# A minibinder at the surface of Nocardia SUFU

A tryptophan projects from a helix of the Nocardia Suppressor of fused protein (SUFU), offering a broad nonpolar face beside a long loop. A 69-residue minibinder, with three strands and a helix, was varied against this site. No assays were performed, so all structures and binding outcomes here are a model's predictions.

Target sequence: MSVTDTDETDVYERYEARMWDLHNDVWNAWGRIDQGISAPRYQSKFIPAELWAQMGVNEPAPPTIRQPSHRVVRNAHGTVVTSLGLSFPAEWSDADPTNGVEVEVYAASRDLPADASFGDVMTSWLGQLVAAISSTVSQHGFRFADNLAHYGTLSMGLGGLDFPDSARGRYVDENGHVTALLGLEDDVFPRTVDGPLSRFRMVNVKLLTVAESGYCVDGDRGVEQARAEIAELLVAQGDPLWSSLDRPSVV

Starting binder: KRSVRIRWIFEDLDTKEIRYLIQVIDIDNGKEIRKYAWAIVDKDGNVEIVSDDEEAKRYARILIDYILE

Modelled complex:
Amino acid sequence: MSVTDTDETDVYERYEARMWDLHNDVWNAWGRIDQGISAPRYQSKFIPAELWAQMGVNEPAPPTIRQPSHRVVRNAHGTVVTSLGLSFPAEWSDADPTNGVEVEVYAASRDLPADASFGDVMTSWLGQLVAAISSTVSQHGFRFADNLAHYGTLSMGLGGLDFPDSARGRYVDENGHVTALLGLEDDVFPRTVDGPLSRFRMVNVKLLTVAESGYCVDGDRGVEQARAEIAELLVAQGDPLWSSLDRPSVV
Amino acid sequence: KRSVRIRWIFEDLDTKEIRYLIQVIDIDNGKEIRKYAWAIVDKDGNVEIVSDDEEAKRYARILIDYILE
């Protein structure tokens, strides 16, 4: 990017403002956007070694993981948590500017109460799932979008999520990990969006069962074939872009 | 062995509520046991600690009291 003191800077501010408008337009077509927004937050106060020792801790906490902002969207059918910021204008040293890493990620569920507060949604399994995926995508950069375009769908294993005990064994494996399938599409949820700098994709996050995750890795078939079979079964089950902790496994 | 971290911090920019997820991981004989607590801090500094695990609550209280000093 080449930015001057006035015109170029004003253009990037307008691009960012356009992203807010586009994000609003995309999600207002699906439901009502909650007033809250989860901002990136960084714990800056160092915890002294004495406090860690007092607590009997062998490995002190690292700095808080950076993540994009998140919003909550609701309609008569359920709740969406979506990232906001992965698609914000970005400049590259050896390429044309883009809308960030050209994706945003979201997950939808009917499990949450319709009147759950913004904070309760963001700290639920649904909010944590999206935050974990969006943080991972942020770390991978364009490699994520390139891999998604190449393979059609991707899966990710995620740790460090506080899921209900009832999900243990079904959705949370023995190591405390969950698995998500990314990239399923339909004609109801948002897909591709034309940003002011480049096109980007609204990527669905589908929570898989432990059995579904295991199916992808334990068989004699390749991972791509197994993933395609799971996707077909999810479509046959119905509501493939919706996630739940109560959904029966397809395998 | 025991690892403790602040895994997530979610701030609601509208209400100014901040939620901290405290994660405790114990490794004993190669097995990992994971425990969690949320520290929920409102705009006035009032703190609620939410967890099914008493030890995770203790860590969350100690950490949040230090952070808010």
């Amino acid at each position: 990017m080449s930015v001057t003191d006035t015109d170029e800077t004003d253009v990037y501010e307008r691009y960012e403002a356009r992203m807010w408008d586009l994000h609003n337009d995309v999600w207002n077509a699906w439901g009502r956007i909650d007033q809250g927004i989860s901002a990136p937050r960084y714990q800056s106060k160092f915890i002294p070694a004495e406090l860690w020792a007092q607590m009997g801790v062998n490995e002190p906490a690292p700095p808080t993981i950076r993540q994009p902002s998140h919003r909550v969207v609701r309609n008569a059918h359920g709740t969406v948590v979506t990232s906001l910021g992965l698609s914000f204008p970005a400049e590259w040293s050896d390429a044309d500017p883009t809308n960030g890493v050209e994706v945003e990620v979201y997950a939808a569920s009917r499990d949450l109460p319709a009147d759950a507060s913004f904070g309760d949604v963001m700290t639920s399994w649904l909010g944590q799932l999206v935050a974990a995926i969006s943080s991972t995508v942020s770390q991978h950069g364009f490699r994520f979008a390139d891999n998604l375009a190449h393979y059609g769908t991707l899966s990710m294993g995620l740790g460090g999520l506080d899921f209900p005990d009832s999900a243990r064994g079904r959705y949370v494996d023995e190591n405390g990990h969950v698995t998500a399938l990314l990239g399923l599409e339909d004609d109801v949820f948002p897909r591709t969006v034309d940003g002011p700098l480049s096109r980007f994709r609204m990527v669905n996050v589908k929570l898989l069962t432990v059995a579904e995750s295991g199916y992808c890795v334990d068989g004699d078939r390749g991972v791509e074939q197994a993933r395609a079979e799971i996707a077909e079964l999810l479509v046959a089950q119905g509501d493939p872009l919706w996630s739940s902790l109560d959904r029966p496994s397809v395998v | 062995k025991r690892s403790v971290r602040i895994r997530w911090i979610f701030e609601d920019l509208d209400t100014k509520e901040i939620r901290y997820l405290i994660q405790v991981i114990d490794i004993d004989n190669g097995k990992e046991i994971r425990k969690y607590a949320w520290a929920i801090v409102d705009k006035d500094g009032n703190v609620e600690i939410v967890s099914d695990d008493e030890e995770a609550k203790r860590y969350a209280r100690i950490l949040i009291d230090y952070i808010l000093e």

Each round mutated the current lead, the best design so far. Target residues are marked as SUFU's; all others belong to the binder.

## The helix and the third strand

In round 1, predicted binding for p.Tyr59Ile seemed weaker than for the starting design, which remained the lead. In the helix, Tyr59 had rested against SUFU Met55 and hydrogen-bonded to its backbone. Isoleucine lacks both ring and hydroxyl, a plausible cost, although the variant could not be placed reliably.

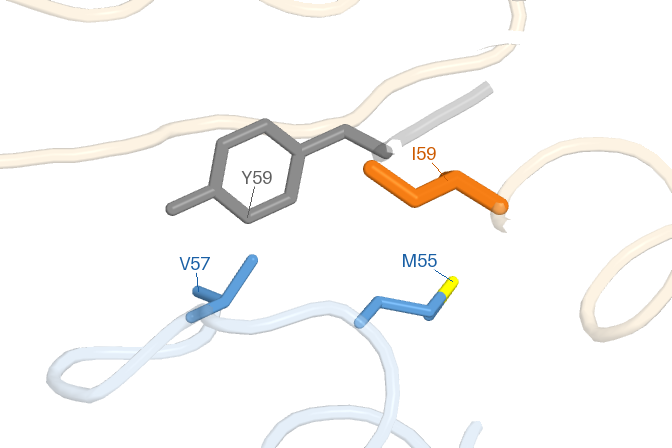
The p.Tyr59Ile site near SUFU Met55 and Val57, with the old side chain gray, the new one orange and target residues blue. The close-ups each come from a single predicted structure, whose polar contacts are dashed; the discussion ignores those that don't recur across predictions.

Round 2's mutant, p.Asp14Ile with p.Tyr36Phe, looked like a predicted improvement and became the current lead. On the third strand, Phe36 still lay against SUFU Gly160, Leu161 and Asp162, without tyrosine's hydrogen bond to the target backbone. Loop residue 14 only grazed the target before and after. The hydroxyl appeared dispensable, but neither mutation could be credited alone.

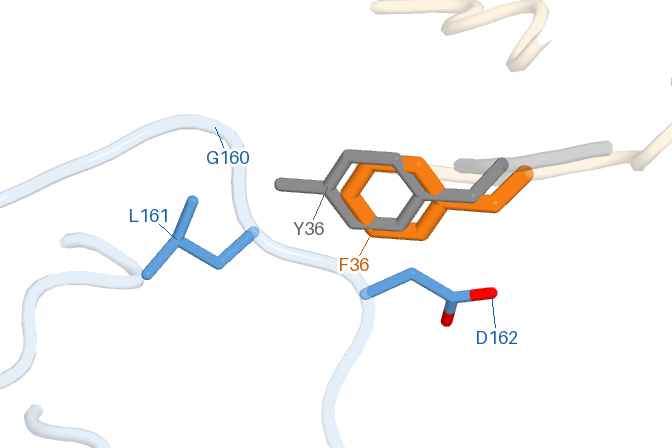
The p.Tyr36Phe site beside SUFU Gly160, Leu161 and Asp162.

The computed outcome of round 3, p.Ser3Tyr with p.Phe36Asn, was a gain in binding, and both were kept. On the first strand, Tyr3 reached SUFU Asn58, whereas serine had hardly met the target. Asn36 exchanged broad ring packing for a hydrogen bond to SUFU Asp162, a natural partner for an amide. Trp8 also gained a hydrogen bond to SUFU Gln128, so several changes may have helped.

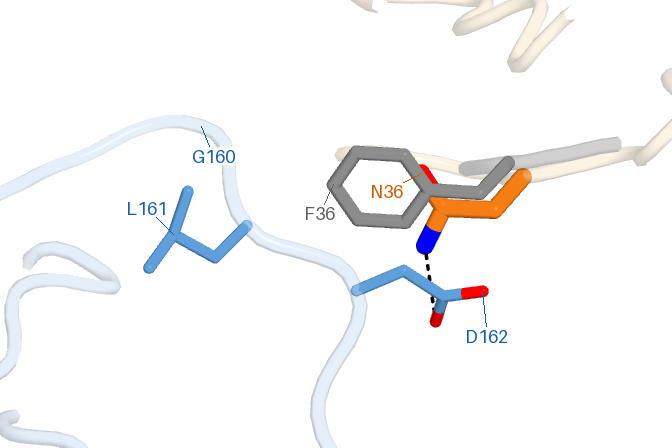
The p.Phe36Asn site beside SUFU Gly160, Leu161 and Asp162.

## Across the sheet and its loop

Were the binder to take on round 4's p.Tyr3Phe and p.Glu17Arg, the predicted result would be a loss of binding. The ring at position 3 moved from SUFU Asn58 to SUFU Glu59, and second-strand Arg17 found no lasting partner. Nearby Arg19 lost its hydrogen bonds and its salt bridge to SUFU Asp120, perhaps unsettled by the added positive charge. Neither mutation was kept.

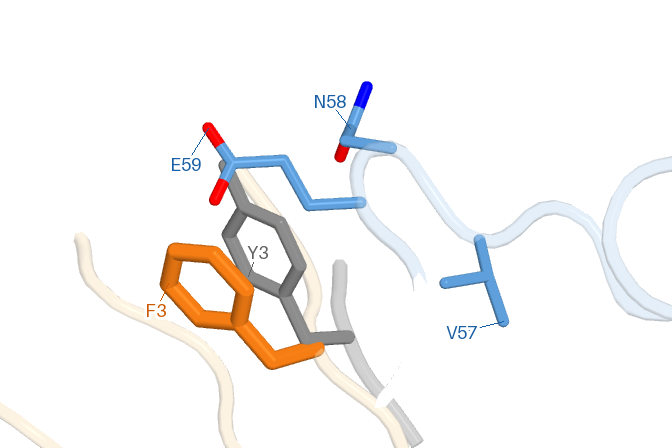
The p.Tyr3Phe site with SUFU Val57, Asn58 and Glu59.

Round 5 gave reason to expect that p.Leu13Gly weakened binding, and it was dropped. This loop position kept its backbone hydrogen bond to SUFU Ile37 but lost its packing against that residue and SUFU Ala39. Glycine probably supplied too little nonpolar surface and too much flexibility.

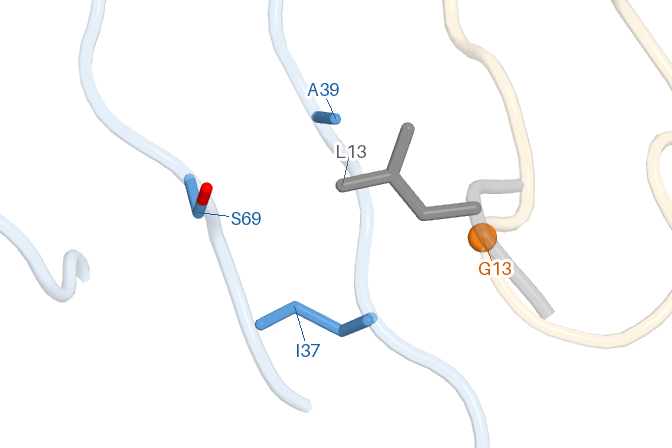
The p.Leu13Gly site with SUFU Ile37, Ala39 and Ser69.

Should the binder carry p.Val4Met and p.Trp38Leu, round 6 predicted, its affinity would fall. First-strand Met4 reached SUFU Trp52 and Met55 instead of SUFU Val57. Third-strand Leu38 still touched SUFU Thr123 but gave up tryptophan's contact with SUFU Gln128 and hydrogen bond to SUFU Asp162. Losing the indole may have outweighed the new packing, and the lead stood.

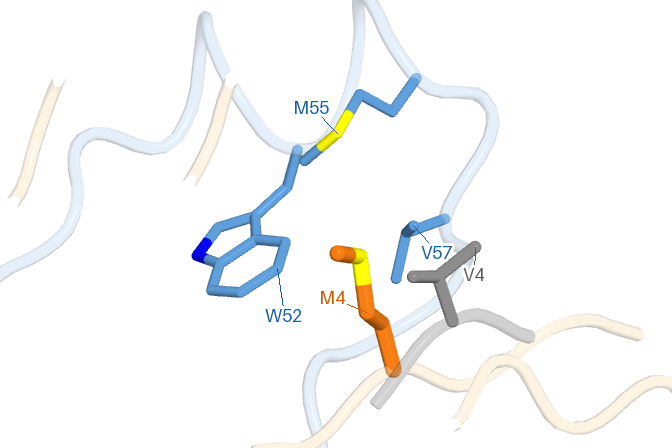
The p.Val4Met site with SUFU Trp52, Met55 and Val57.

In round 7, predicted binding for p.Glu11Lys seemed about level with the current lead, which stayed. This first-strand charge reversal removed a salt bridge to SUFU Arg41, but lysine kept the backbone hydrogen bond to SUFU Ala39 and leaned against that residue. The salt bridge apparently added little, or the new packing offset its loss.

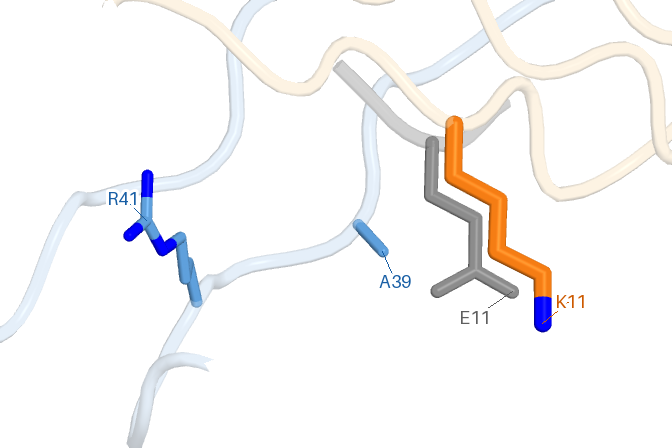
The p.Glu11Lys site with SUFU Ala39 and Arg41.

Round 8's mutant, p.Arg5Tyr with p.Trp38Phe, looked like a large step backward in predicted binding and was set aside. First-strand Arg5 had only brushed SUFU Gly160, whereas Trp38 had hydrogen-bonded to SUFU Asp162, which phenylalanine's ring cannot do. That echoed round 6, but with paired mutations and no dependable bound structure, the cause remained open.

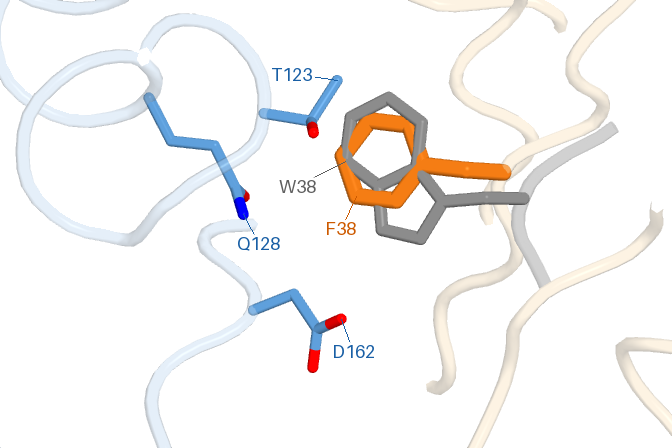
The p.Trp38Phe site with SUFU Thr123, Gln128 and Asp162.

The computed outcome of p.Asp12Ile in round 9 was no real change in binding, so it was not adopted. Both side chains, at the end of the first strand, sat against SUFU Phe118, suggesting that this contact did not need a charge. Elsewhere, gains at Arg7 may have balanced losses at Trp8.

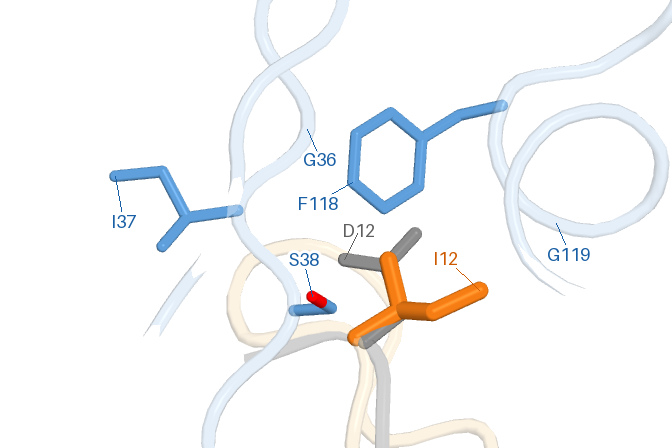
The p.Asp12Ile site with SUFU Ile37, Ser38 and Phe118.

Were the binder to adopt round 10's p.Arg7His and p.Phe10Tyr, the expected result would be a large loss of binding. On the first strand, Arg7 had hydrogen-bonded to the backbone of SUFU Gly159 and Gly160, while Phe10 nestled against SUFU Met122, Thr123 and Ala131. Histidine may have been too short, or tyrosine's hydroxyl hard to bury. No trustworthy placement emerged to settle this, and the lead stood.

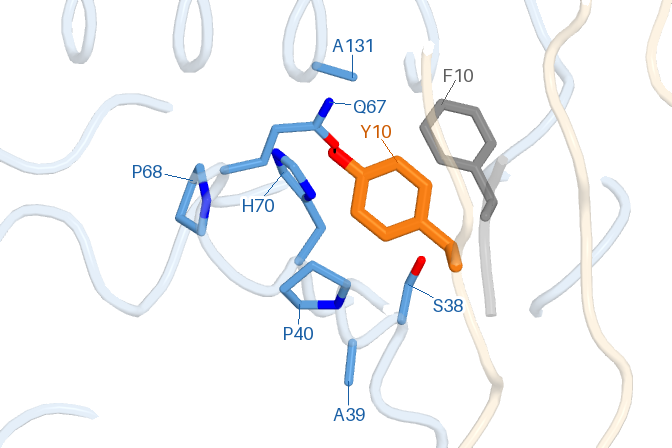
The p.Phe10Tyr site with SUFU Ser38, Pro40 and Ala131.

Round 11 gave reason to expect that p.Arg19Ser with p.Trp38Asn made binding much weaker, and both were dropped. Second-strand Arg19 had formed a salt bridge with SUFU Asp120 and hydrogen bonds to SUFU Gly119 and Thr123; Trp38 had also covered that threonine. The short replacements probably could not span these distances, though their placement was uncertain.

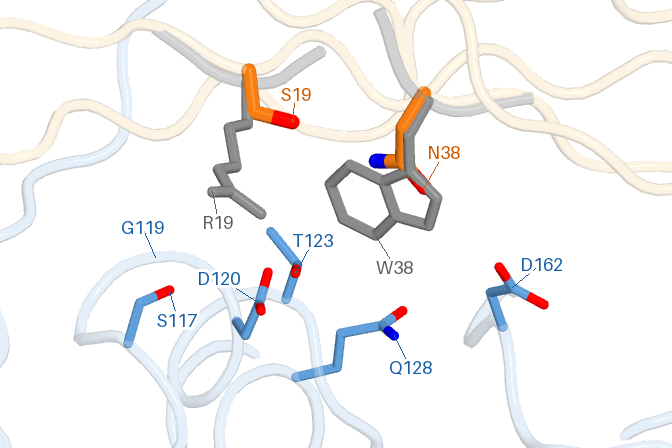
The p.Arg19Ser and p.Trp38Asn variant laid onto the earlier design's pose, with SUFU Asp120, Thr123, Gln128 and Asp162.

Should the binder carry round 12's p.Ile6Met and p.Arg19Leu, its predicted affinity would fall sharply. First-strand Ile6 had scarcely reached SUFU Ile47, while leucine could reproduce none of Arg19's polar bonds. Suspicion again fell on losing the arginine, but that change was never isolated, and the complex could not be modelled with confidence. Neither mutation went forward.

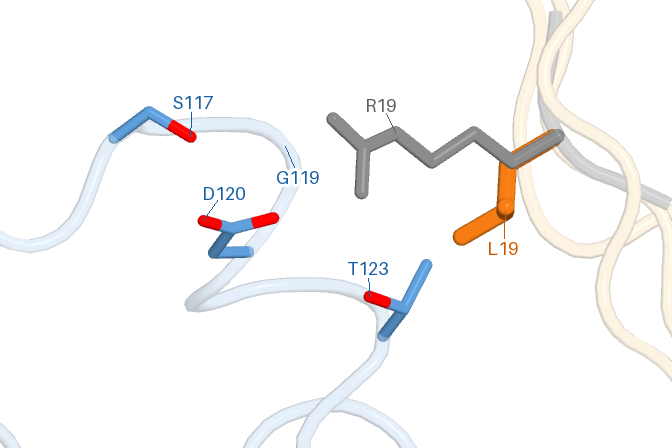
The p.Arg19Leu site laid onto the earlier design's pose, with SUFU Gly119, Asp120 and Thr123.

## The third strand's edge and the first strand

In round 13, predicted binding for p.Arg34Glu seemed far stronger than for the current lead, which it replaced. Third-strand Arg34 had lain against SUFU Gly160 and hydrogen-bonded to the backbone of SUFU Asn175 and Gly176; glutamate merely skimmed the glycine. The binder shifted, pairing Arg2's backbone with SUFU Ala49 and bringing Tyr3 onto SUFU Phe46, while giving up contacts with SUFU Val57 and Ala39. Releasing the arginine's hold may have let the first strand settle more favorably.

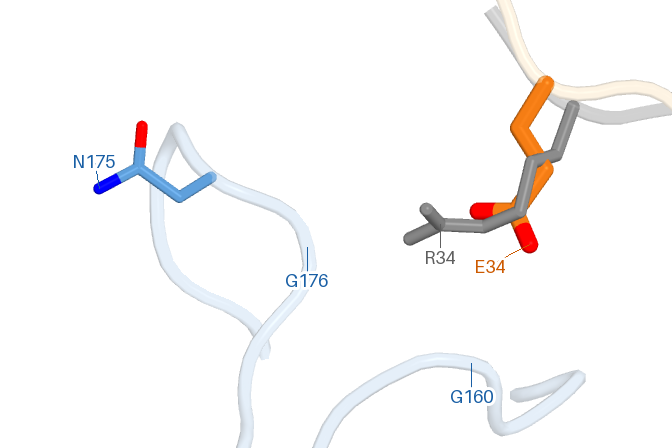
The p.Arg34Glu site with SUFU Gly160, Asn175 and Gly176.

Round 14's mutant, p.Arg5Tyr with p.Trp8Ile, looked like a major predicted setback and was discarded. Position 5 left SUFU Lys45 and Phe46 for SUFU Pro62. Trp8 had filled a pocket lined by SUFU Pro40, Tyr42, Gln128, Ala131, Ala132 and Leu161, but isoleucine hardly reached the glutamine. Emptying that pocket was a likely cost, though inseparable from the other mutation, and the binder shifted away from its new Arg2 and Tyr3 contacts.

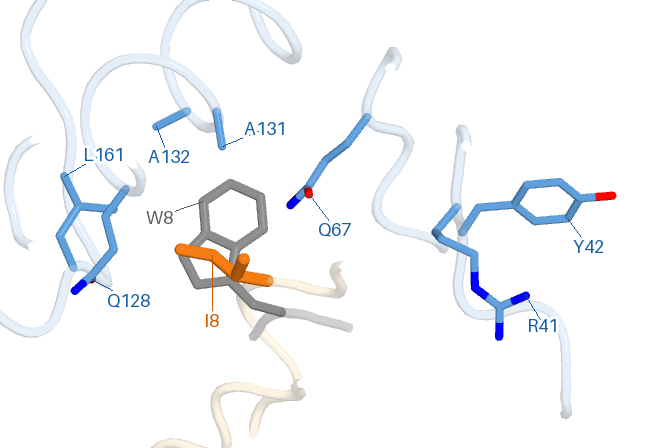
The p.Trp8Ile site with SUFU Tyr42, Gln128, Ala131 and Leu161.

The computed outcome of p.Ile6Lys in round 15 was a large loss of binding, leaving the lead unchanged. In the current lead, Ile6 paired its backbone with SUFU Gln43 and pressed against SUFU Trp52. Lysine met SUFU Ser44 instead, and the binder moved. A charge probably suited the tryptophan's surroundings less well than a compact nonpolar group.

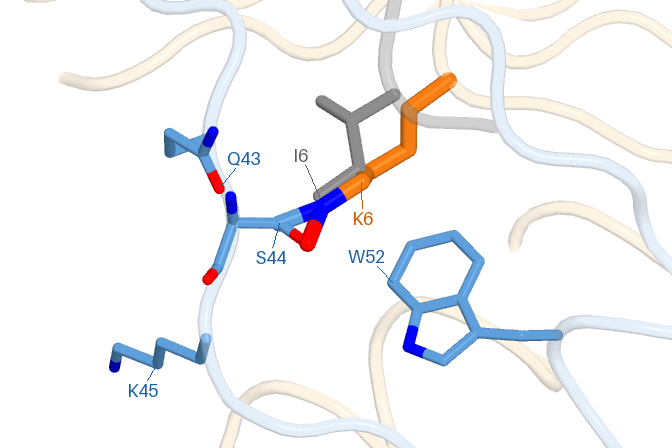
The p.Ile6Lys site with SUFU Gln43, Ser44, Lys45 and Trp52.

Were the binder to take on p.Arg7Ala, as in round 16, the predicted result would be much weaker binding. Alanine lost arginine's packing and hydrogen bond at SUFU Gly160, and the binder again slid out of position. A long hydrogen-bond donor seemed important for reaching that exposed backbone, and Arg7 stayed.

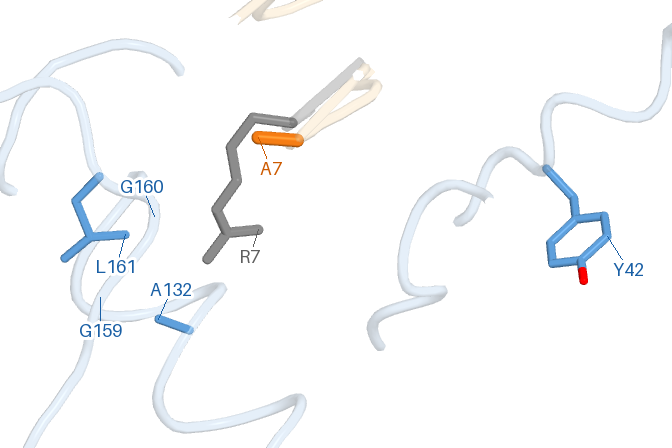
The p.Arg7Ala site with SUFU Gly159, Gly160 and Leu161.

Round 17 gave reason to expect that p.Arg5Gln with p.Glu17Ser weakened binding greatly, and neither was kept. Gln5 abandoned SUFU Lys45 and Phe46 for faint contact with SUFU Ala61 and Pro62 as the binder shifted. Position 17 lost only a glancing touch on SUFU Gly119, making position 5 the likelier, though unproven, cause.

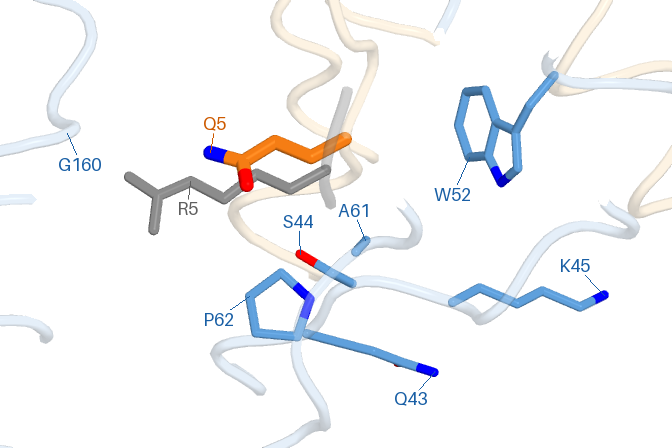
The p.Arg5Gln site with SUFU Lys45, Ala61 and Pro62.

## The interface as a whole

The best design came from round 13 and was predicted to bind far better than the start. It carried p.Ser3Tyr, p.Asp14Ile, p.Arg34Glu and p.Tyr36Asn, and its interface was modelled with confidence.

Final binder: KRYVRIRWIFEDLITKEIRYLIQVIDIDNGKEIEKNAWAIVDKDGNVEIVSDDEEAKRYARILIDYILE

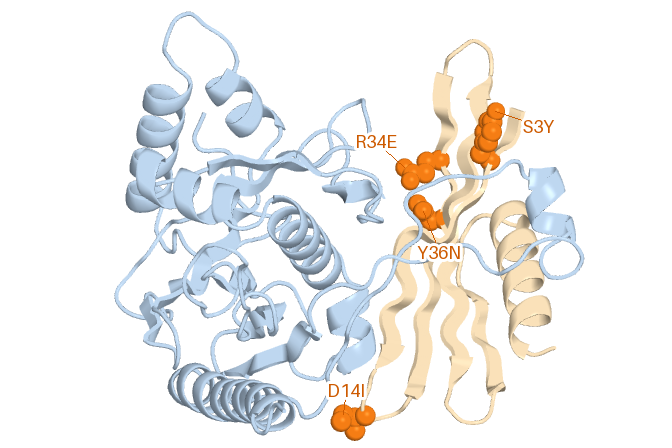
The final complex, with SUFU pale blue, the binder pale orange and side chains that differ from the start as orange spheres.

The predictions favored a first strand whose backbone paired with SUFU from Ile37 to Ala49. Along it, they favored nonpolar Ile6 against SUFU Trp52, a long donor at Arg7, and Leu13's bulk in the adjoining loop. Tyrosine was preferred to isoleucine at position 59, in the helix covering SUFU Trp52 and Met55. Paired mutations gave less direct support for Arg5, aromatic Tyr3, Trp8 and Phe10, positive Arg19 opposite SUFU Asp120, and Asn36 and Trp38 beside SUFU Asp162.

Positions 11 and 12 tolerated the substitutions tried. The predictions disfavored shrinking the anchoring side chains, placing lysine at position 6, or keeping arginine at position 34, where glutamate gave stronger modelled binding while hardly touching the target.